The target is a polymerase nucleotidyl transferase domain-containing protein from Desulfovibrionaceae, possibly just one domain of it. Its binding site spans helices, strands and loops.

Target sequence: MTATTQTKHPPAGLEALATQIRPVLERYGVVSASVFGSLARGEERPESDVDLLVEFDANATLLTLAGLEAELCRELGREVDVVTPRGLKKMIRPQVMAEQVRIYG

Starting antibody Fv: VH: EVKLDETGGGLVQPGRPMKLSCVASGFTFSDTDMNWVRQSPEKGLEWVAQIDSKIFGGETYYSDSVKGRFTISRDDSKSSVYLQMNNLRAEDMGIYYCTSRRSWRFYWGQGTLVTVSA VL: DVVMTQTPLSLPVSLGDQASISCRSSQSLELDNGQRFLHWYLQKPGQSPKLLIYKILLRLSGVPDRFSGSGSGTDFTLKISRVEAEDLGVYFCSQYSDDSWTFGGGTKLEIK

Modelled complex:
Amino acid sequence: MTATTQTKHPPAGLEALATQIRPVLERYGVVSASVFGSLARGEERPESDVDLLVEFDANATLLTLAGLEAELCRELGREVDVVTPRGLKKMIRPQVMAEQVRIYG
Amino acid sequence: EVKLDETGGGLVQPGRPMKLSCVASGFTFSDTDMNWVRQSPEKGLEWVAQIDSKIFGGETYYSDSVKGRFTISRDDSKSSVYLQMNNLRAEDMGIYYCTSRRSWRFYWGQGTLVTVSA
Amino acid sequence: DVVMTQTPLSLPVSLGDQASISCRSSQSLELDNGQRFLHWYLQKPGQSPKLLIYKILLRLSGVPDRFSGSGSGTDFTLKISRVEAEDLGVYFCSQYSDDSWTFGGGTKLEIK
């Protein structure tokens, strides 16, 4: 997802998250990453998943995605759900695109 | 702790109806898709029906084997999902599990046995 | 619909053996076609299925590291490096996507 919309600077909590995971994103060939869901809306609870919308370079496979998710879960100590734009349900795609907060790329 | 508690199973004659209920706790029910999956010795595990969370429009989906006979529904105020089963057949016999999915975490209840016998 | 085929149907082992269970999908599971992921469940006698491994290789919290998943395309494997008594039961593979949820026929891991 190359942005066709303006991305605001992330809140201070999201900046810390972005800094922490940047090295992992770089190792897995991530082109861009945004948070969405409860974290993006400021409705996060301690048990909430971290929902990431990720664009990979052209070489990515399902194992790339699964490996990234595993390492992010380890790095953050939280459940992480990595989704690509094609992996979003059609009905939620507009909401995700509207609420997402860019954190990498 | 996630809990899914199925009730309503039992013995029913062919052609008769039965309604299953599942009460959930330990997660935000309104955010989850809910499913019924059944298990029999003949067919193993078989998905039966799904109802989306209301955020995703609350749409319902059915396997071909039950379409037109079964109806899935939910009541978010009671954290409950239901399966109305009409015109039950011998091939509908099995253990019915209520399942929830949030992201790629799949949680299952203990199951309720449905026996269809003349 | 995506048909999942497991082999073997029965896998007799001695405790401490390595076990390997195969699952083949009728369609290739690819990033570009809806993120259809392969999952593994264990069902112990008298219990419901319990998720062990999701997204081919990710162990659910609390699952021992003697369980590992691998594979791509149409061919997937669950390995148990040293079978313990608590591992006995029936293993199912499954695929899930927006348009389908299908299960393999199961592999019974049992004592020789």

H: and L: mark the antibody's heavy and light chains, each numbered sequentially, and unprefixed residues belong to the target. All structures and outcomes here come from computation, not measurement.

The site includes acidic D49, D51, E69, E79 and D81, a largely nonpolar stretch from A60 to A66, and a segment around K89. Each mutant is built on the template, the best design so far.

## Mutant 1

Q: Is H:F56N with L:D98F predicted to bind worse than the starting template?

A: Yes, far worse. In the template, H:F56 rests against I92 and L:D98 against K89. The mutant has no reliable docked structure, so contacts cannot explain the drop. Neither mutation is kept.

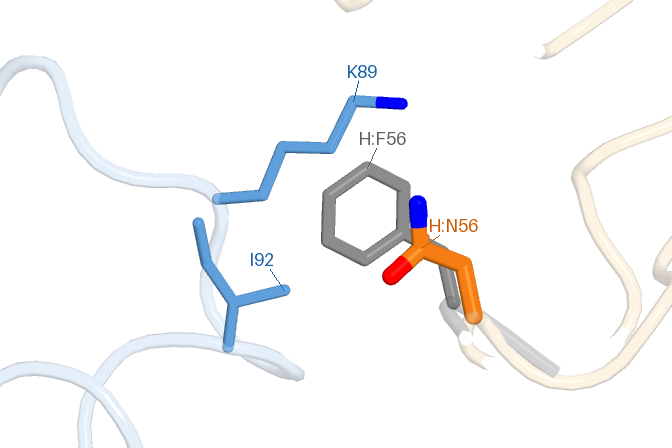
H:F56N overlaid near K89 and I92, with old side chains gray, new ones orange and target residues blue throughout the close-ups. The close-ups each come from a single predicted structure, whose polar contacts are dashed; the text follows the consensus of the predictions, so the two can differ.

## Mutant 2

Q: What do H:F56N/W104R/F106Y do to predicted target engagement?

A: They probably strengthen it, and this becomes the template. H:N56 trades I92 for K89, while H:Y106, like its predecessor, makes no lasting contact. In CDR-H3, H:W104 only grazes D81, whereas H:R104 forms a salt bridge with E79. Nearby, H:R102 gains a salt bridge to D51, H:R105 one to D49, and H:S103 a hydrogen bond to D49. A more positive loop plausibly suits this acidic patch.

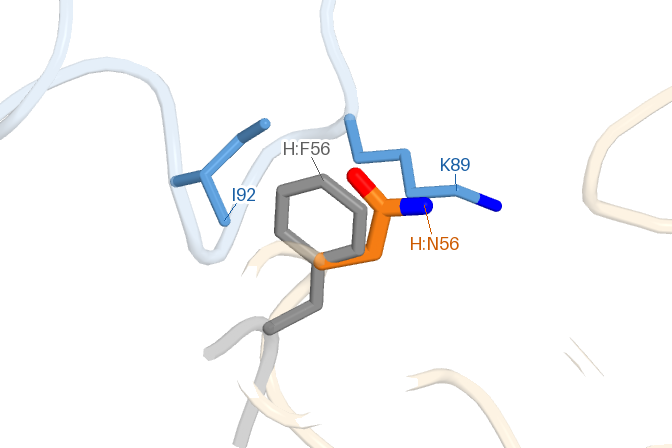
H:F56N overlaid near K89 and I92.

## Mutant 3

Q: How does H:D33E with L:Q35W/K55R compare with the template?

A: It is predicted to underperform and is dropped. The longer H:E33 turns a glancing contact with K89 into a salt bridge, and L:R55 keeps E69 while reaching L65, D81 and the V82 backbone. However, L:W35 lies against V83 and G87 without glutamine's hydrogen bonds to T84, and H:N56 leaves K89. Added salt bridges need not mean a better design.

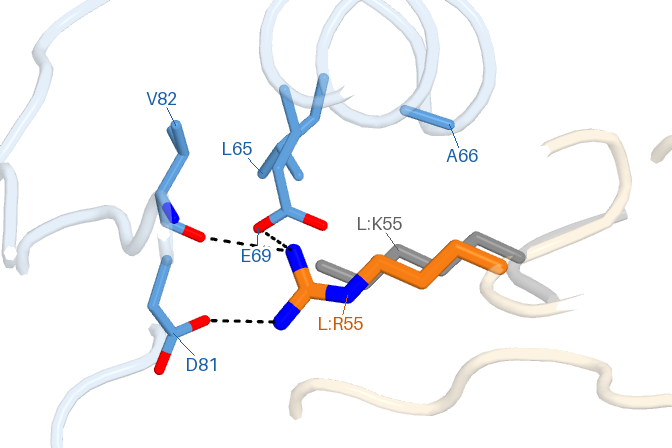
L:K55R among L65, A66, E69, D81 and V82.

## Mutant 4

Q: Would you call L:L31I/K55H a gain or a loss for binding?

A: A predicted loss, so the template stays. In CDR-L1, L:I31 retains T61, L62 and L65 and swaps A60 for F56 and T84. In CDR-L2, L:H55 touches A66 and replaces lysine's salt bridge to E69 with a hydrogen bond. Histidine is usually neutral, so the missing charge may be the cost.

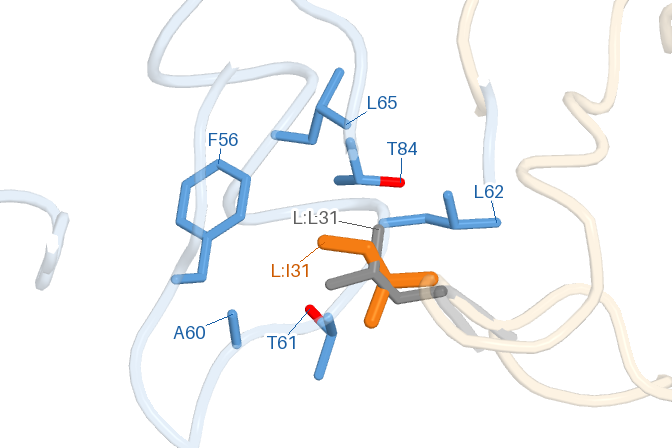
L:L31I among F56, A60, T61, L62, L65 and T84.

## Mutant 5

Q: Is H:E59V/R104Y with L:Y54W expected to bind worse than the template?

A: Yes, worse, and it is set aside. H:V59 still touches M91, and the framework residue L:W54 gains a hydrogen bond to E69. H:Y104 gives up the E79 salt bridge and only skims the surface, while H:N56 loses K89. Like the earlier tryptophan, an aromatic ring at H:104 seems a poorer match than arginine for this acidic patch.

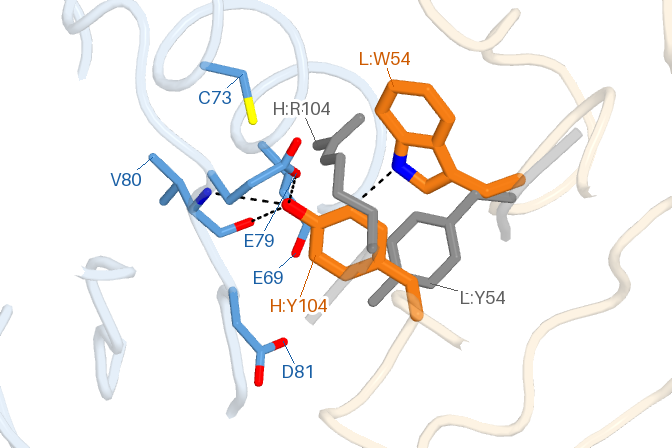
H:R104Y and L:Y54W overlaid near E69, C73, E79, V80 and D81.

## Mutant 6

Q: What engagement would you predict for H:S103K with L:L58I/D98F?

A: Probably stronger engagement, and all three carry forward. H:K103 replaces serine's hydrogen bond to D49 with salt bridges to D49 and D51, as H:R102 lets go of D51. L:I58 keeps A70 and shifts from A66 to E69. L:F98 extends its contact from K89 to G87 and L88. Charge pairing and broader packing may both help. With both mutations of mutant 1 now in the template, context evidently matters.

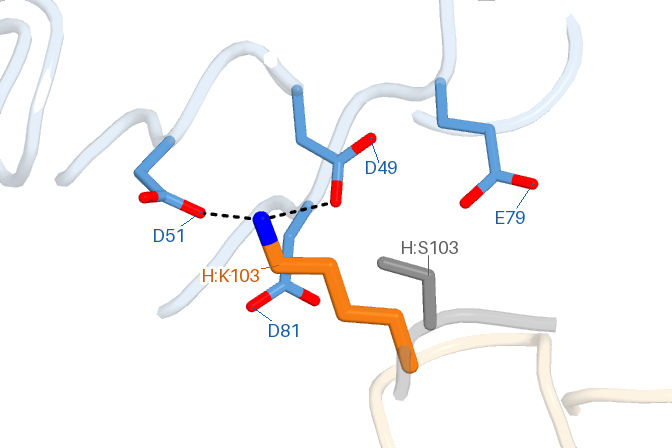
H:S103K beside D49, D51, E79 and D81.

## Mutant 7

Q: How does H:R105M with L:I56T measure up to the template?

A: It is predicted to fall far short and is discarded. In the template, H:R105 forms salt bridges with D49 and E79, and L:I56 sits against L63. Removing a charge and shrinking a hydrophobic side chain could each hurt, but no dependable complex emerges to show how.

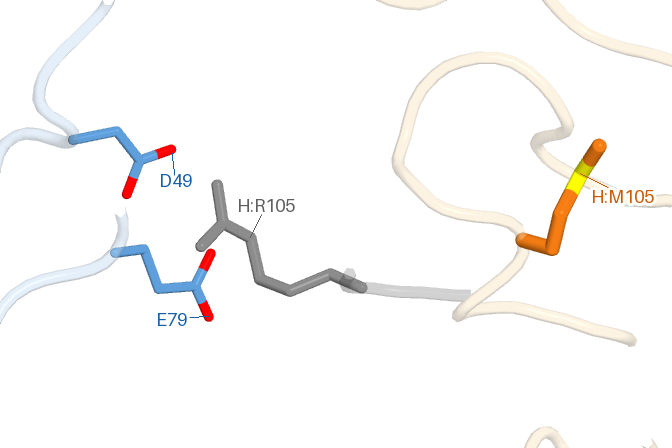
H:R105M overlaid near D49 and E79.

## Mutant 8

Q: Is H:R105N with L:F98L a gain or a loss for binding, in your view?

A: A loss, by prediction, so neither stays. The short, neutral H:N105 loses the salt bridges to D49 and E79, and L:L98 keeps K89 but not G87 or L88. Both mutants that neutralize H:105 fare worse, suggesting that its charge matters, although each carries a second mutation.

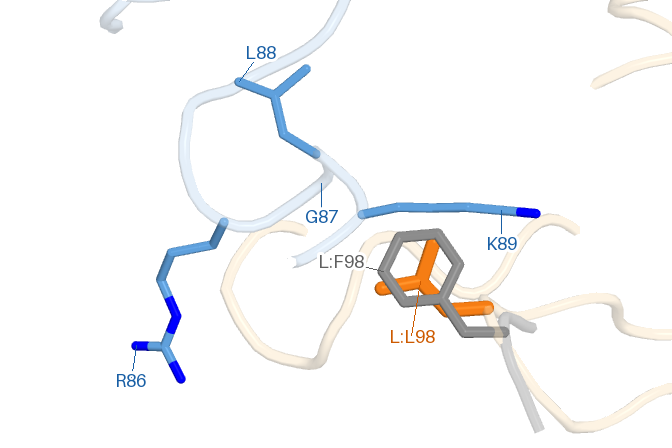
L:F98L beside R86, G87, L88 and K89.

## Mutant 9

Q: Is H:D52S with L:L31M modelled as a weaker binder than the template?

A: Yes, weaker, and the template stands. In CDR-H2, H:S52 cannot replace aspartate's salt bridge to K89 and loses touch with the target. L:M31 preserves leucine's contacts and adds F56, which makes the lost charge pair the likelier cause.

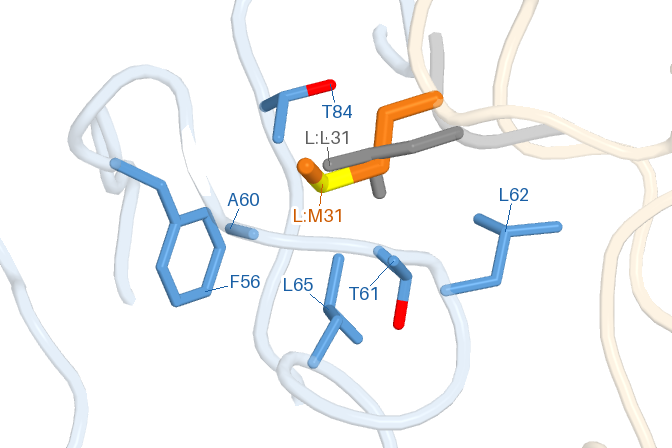
L:L31M among F56, A60, T61, L62, L65 and T84.

## Mutant 10

Q: What follows for predicted engagement from H:G58Y with L:F37I?

A: It probably strengthens, giving a new template. H:58 has no stable contact before or after, and L:I37 gives up phenylalanine's packing against L62 and L65. Elsewhere, H:I55 meets I92 and L:K55 meets L65. The antibody may settle differently, but the mutated residues' own contacts do not explain the gain.

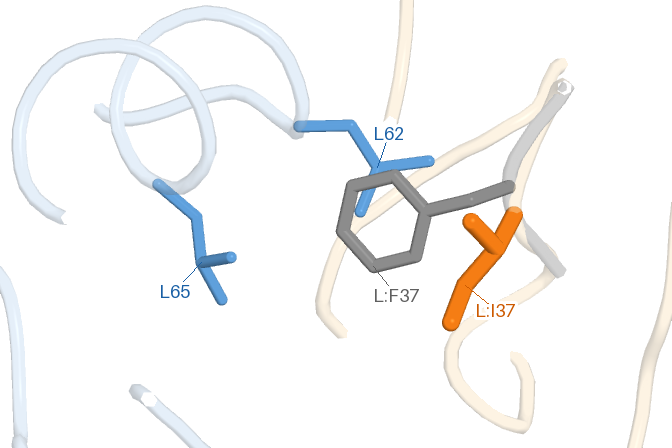
L:F37I near L62 and L65.

## Mutant 11

Q: How do you rate L:L29D/Y96E/F98L against the template?

A: Predicted binding is about equal, so the template is retained. L:D29 moves into closer contact with L62, L:E96 loses tyrosine's faint touch on K89, and L:L98 covers G87 and K89 as phenylalanine does. Leucine seems tolerable here, pointing further toward H:R105N as the trouble in mutant 8.

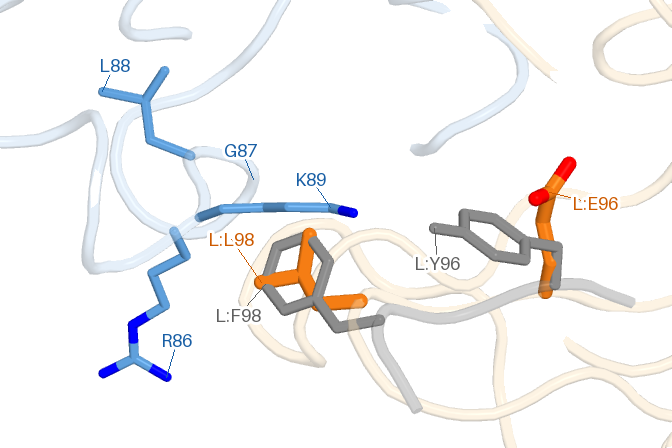
L:F98L and L:Y96E near R86, G87, L88 and K89.

## Mutant 12

Q: Would you judge H:E59W/R102K with L:L57Q a gain or a loss?

A: A large predicted loss, and none is kept. In the template, H:E59 is off the target, H:R102 brushes D49, and L:L57 lies against L63 and A66. Polar glutamine may suit that nonpolar surface badly, but without a trustworthy placement for the mutant the cause stays open.

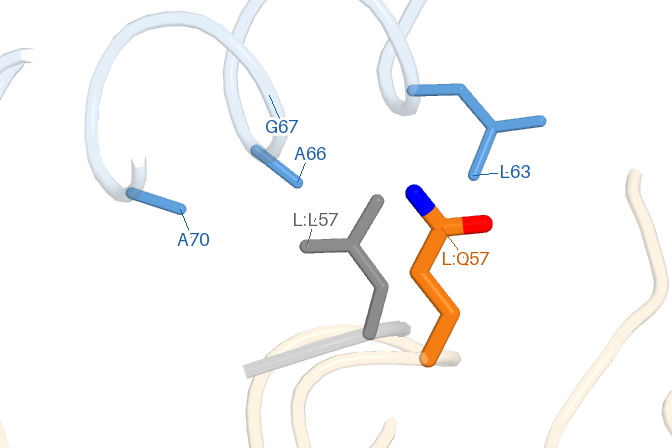
L:L57Q near L63, A66, G67 and A70.

## Mutant 13

Q: Is L:Q35G/L60I predicted to bind worse than the template?

A: No, better, and it takes over as the template. L:G35 gives up glutamine's contact with G87, and L:60 stays clear of the target. Meanwhile L:D32 comes against T84 and hydrogen-bonds to it. Glycine may give CDR-L1 the room or flexibility for this, though it is not tested alone.

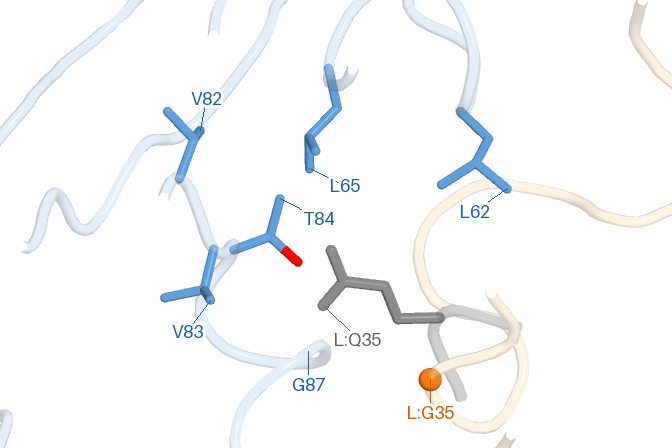
L:Q35G near L62, L65, V82, V83, T84 and G87.

## Mutant 14

Q: What do you expect H:I55P/R102K with L:N33D to do to engagement?

A: Probably little, and the template is unchanged. H:P55 only grazes M91 and I92, where isoleucine presses against I92. Neither H:102 nor L:33 holds the target before or after. The packing of H:I55 appears dispensable.

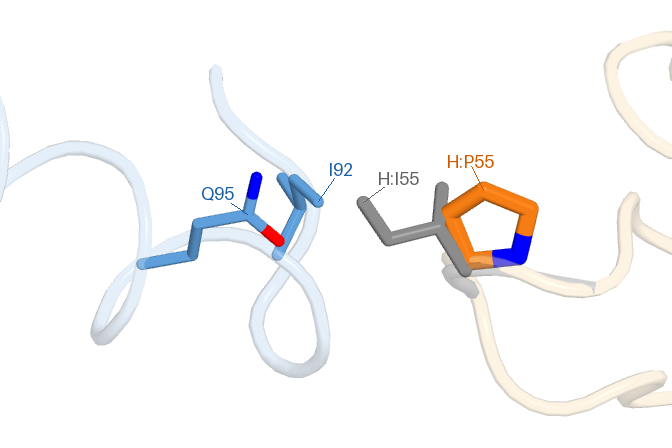
H:I55P near I92 and Q95.

## Mutant 15

Q: How does H:I55P/R101N with L:Y96H stand against the template?

A: It is predicted to outperform it and is adopted. H:P55 again loosens contact with I92, and L:96 stays off the target. H:N101 removes a positive charge close to K89, and H:D52 now packs against that lysine. Since H:I55P also appears in a neutral mutant, relief of repulsion is the more plausible explanation, although L:Y96H may contribute.

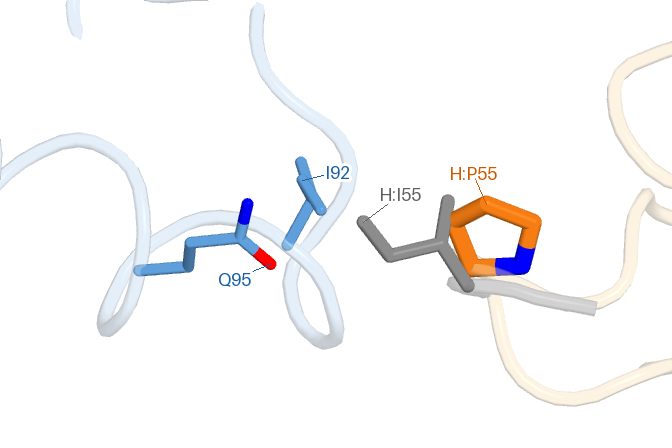
H:I55P beside I92 and Q95.

## What the target wants

Mutant 15 is the best design overall, with a confidently modelled interface and far better predicted binding than the start. It carries H:I55P/F56N/G58Y/R101N/S103K/W104R/F106Y and L:Q35G/F37I/L58I/L60I/Y96H/D98F.

Final sequence: VH: EVKLDETGGGLVQPGRPMKLSCVASGFTFSDTDMNWVRQSPEKGLEWVAQIDSKPNGYETYYSDSVKGRFTISRDDSKSSVYLQMNNLRAEDMGIYYCTSNRKRRYYWGQGTLVTVSA VL: DVVMTQTPLSLPVSLGDQASISCRSSQSLELDNGGRILHWYLQKPGQSPKLLIYKILIRISGVPDRFSGSGSGTDFTLKISRVEAEDLGVYFCSQHSFDSWTFGGGTKLEIK

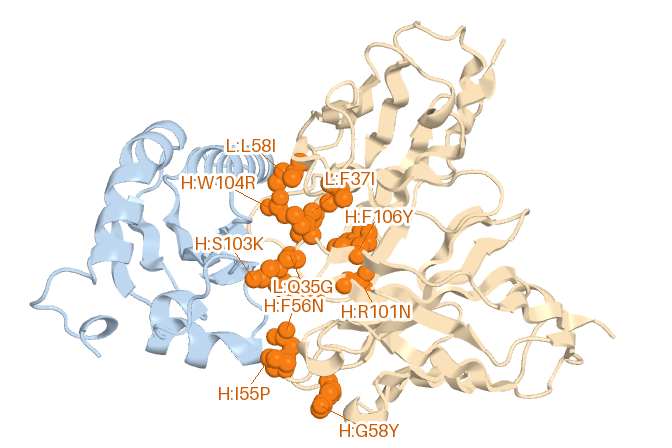
The whole final complex, with the target pale blue, the binder pale orange and side chains that differ from the start as orange spheres.

The predictions favor long, positive side chains facing the acidic patch: H:K103 at D49 and D51, H:R104 at E69 and E79, H:R105 at E79, and L:K55 at E69. K89 calls for the opposite charge, supplied by H:D33 and H:D52, with H:N56 and a hydrophobic residue at L:98 alongside.

They also favor aliphatic side chains along the helical surface, with L:L31 at L62 and L65, L:I56 at L62 and L63, L:L57 at A66, and L:I58 at A70. Glycine at L:35 accompanies a hydrogen bond from L:D32 to T84.

The results argue against neutralizing H:52, H:104, H:105 or L:55, against polar residues at L:56 or L:57, and against a positive charge at H:101 beside K89. Because every mutant combines mutations, each of these preferences remains an inference.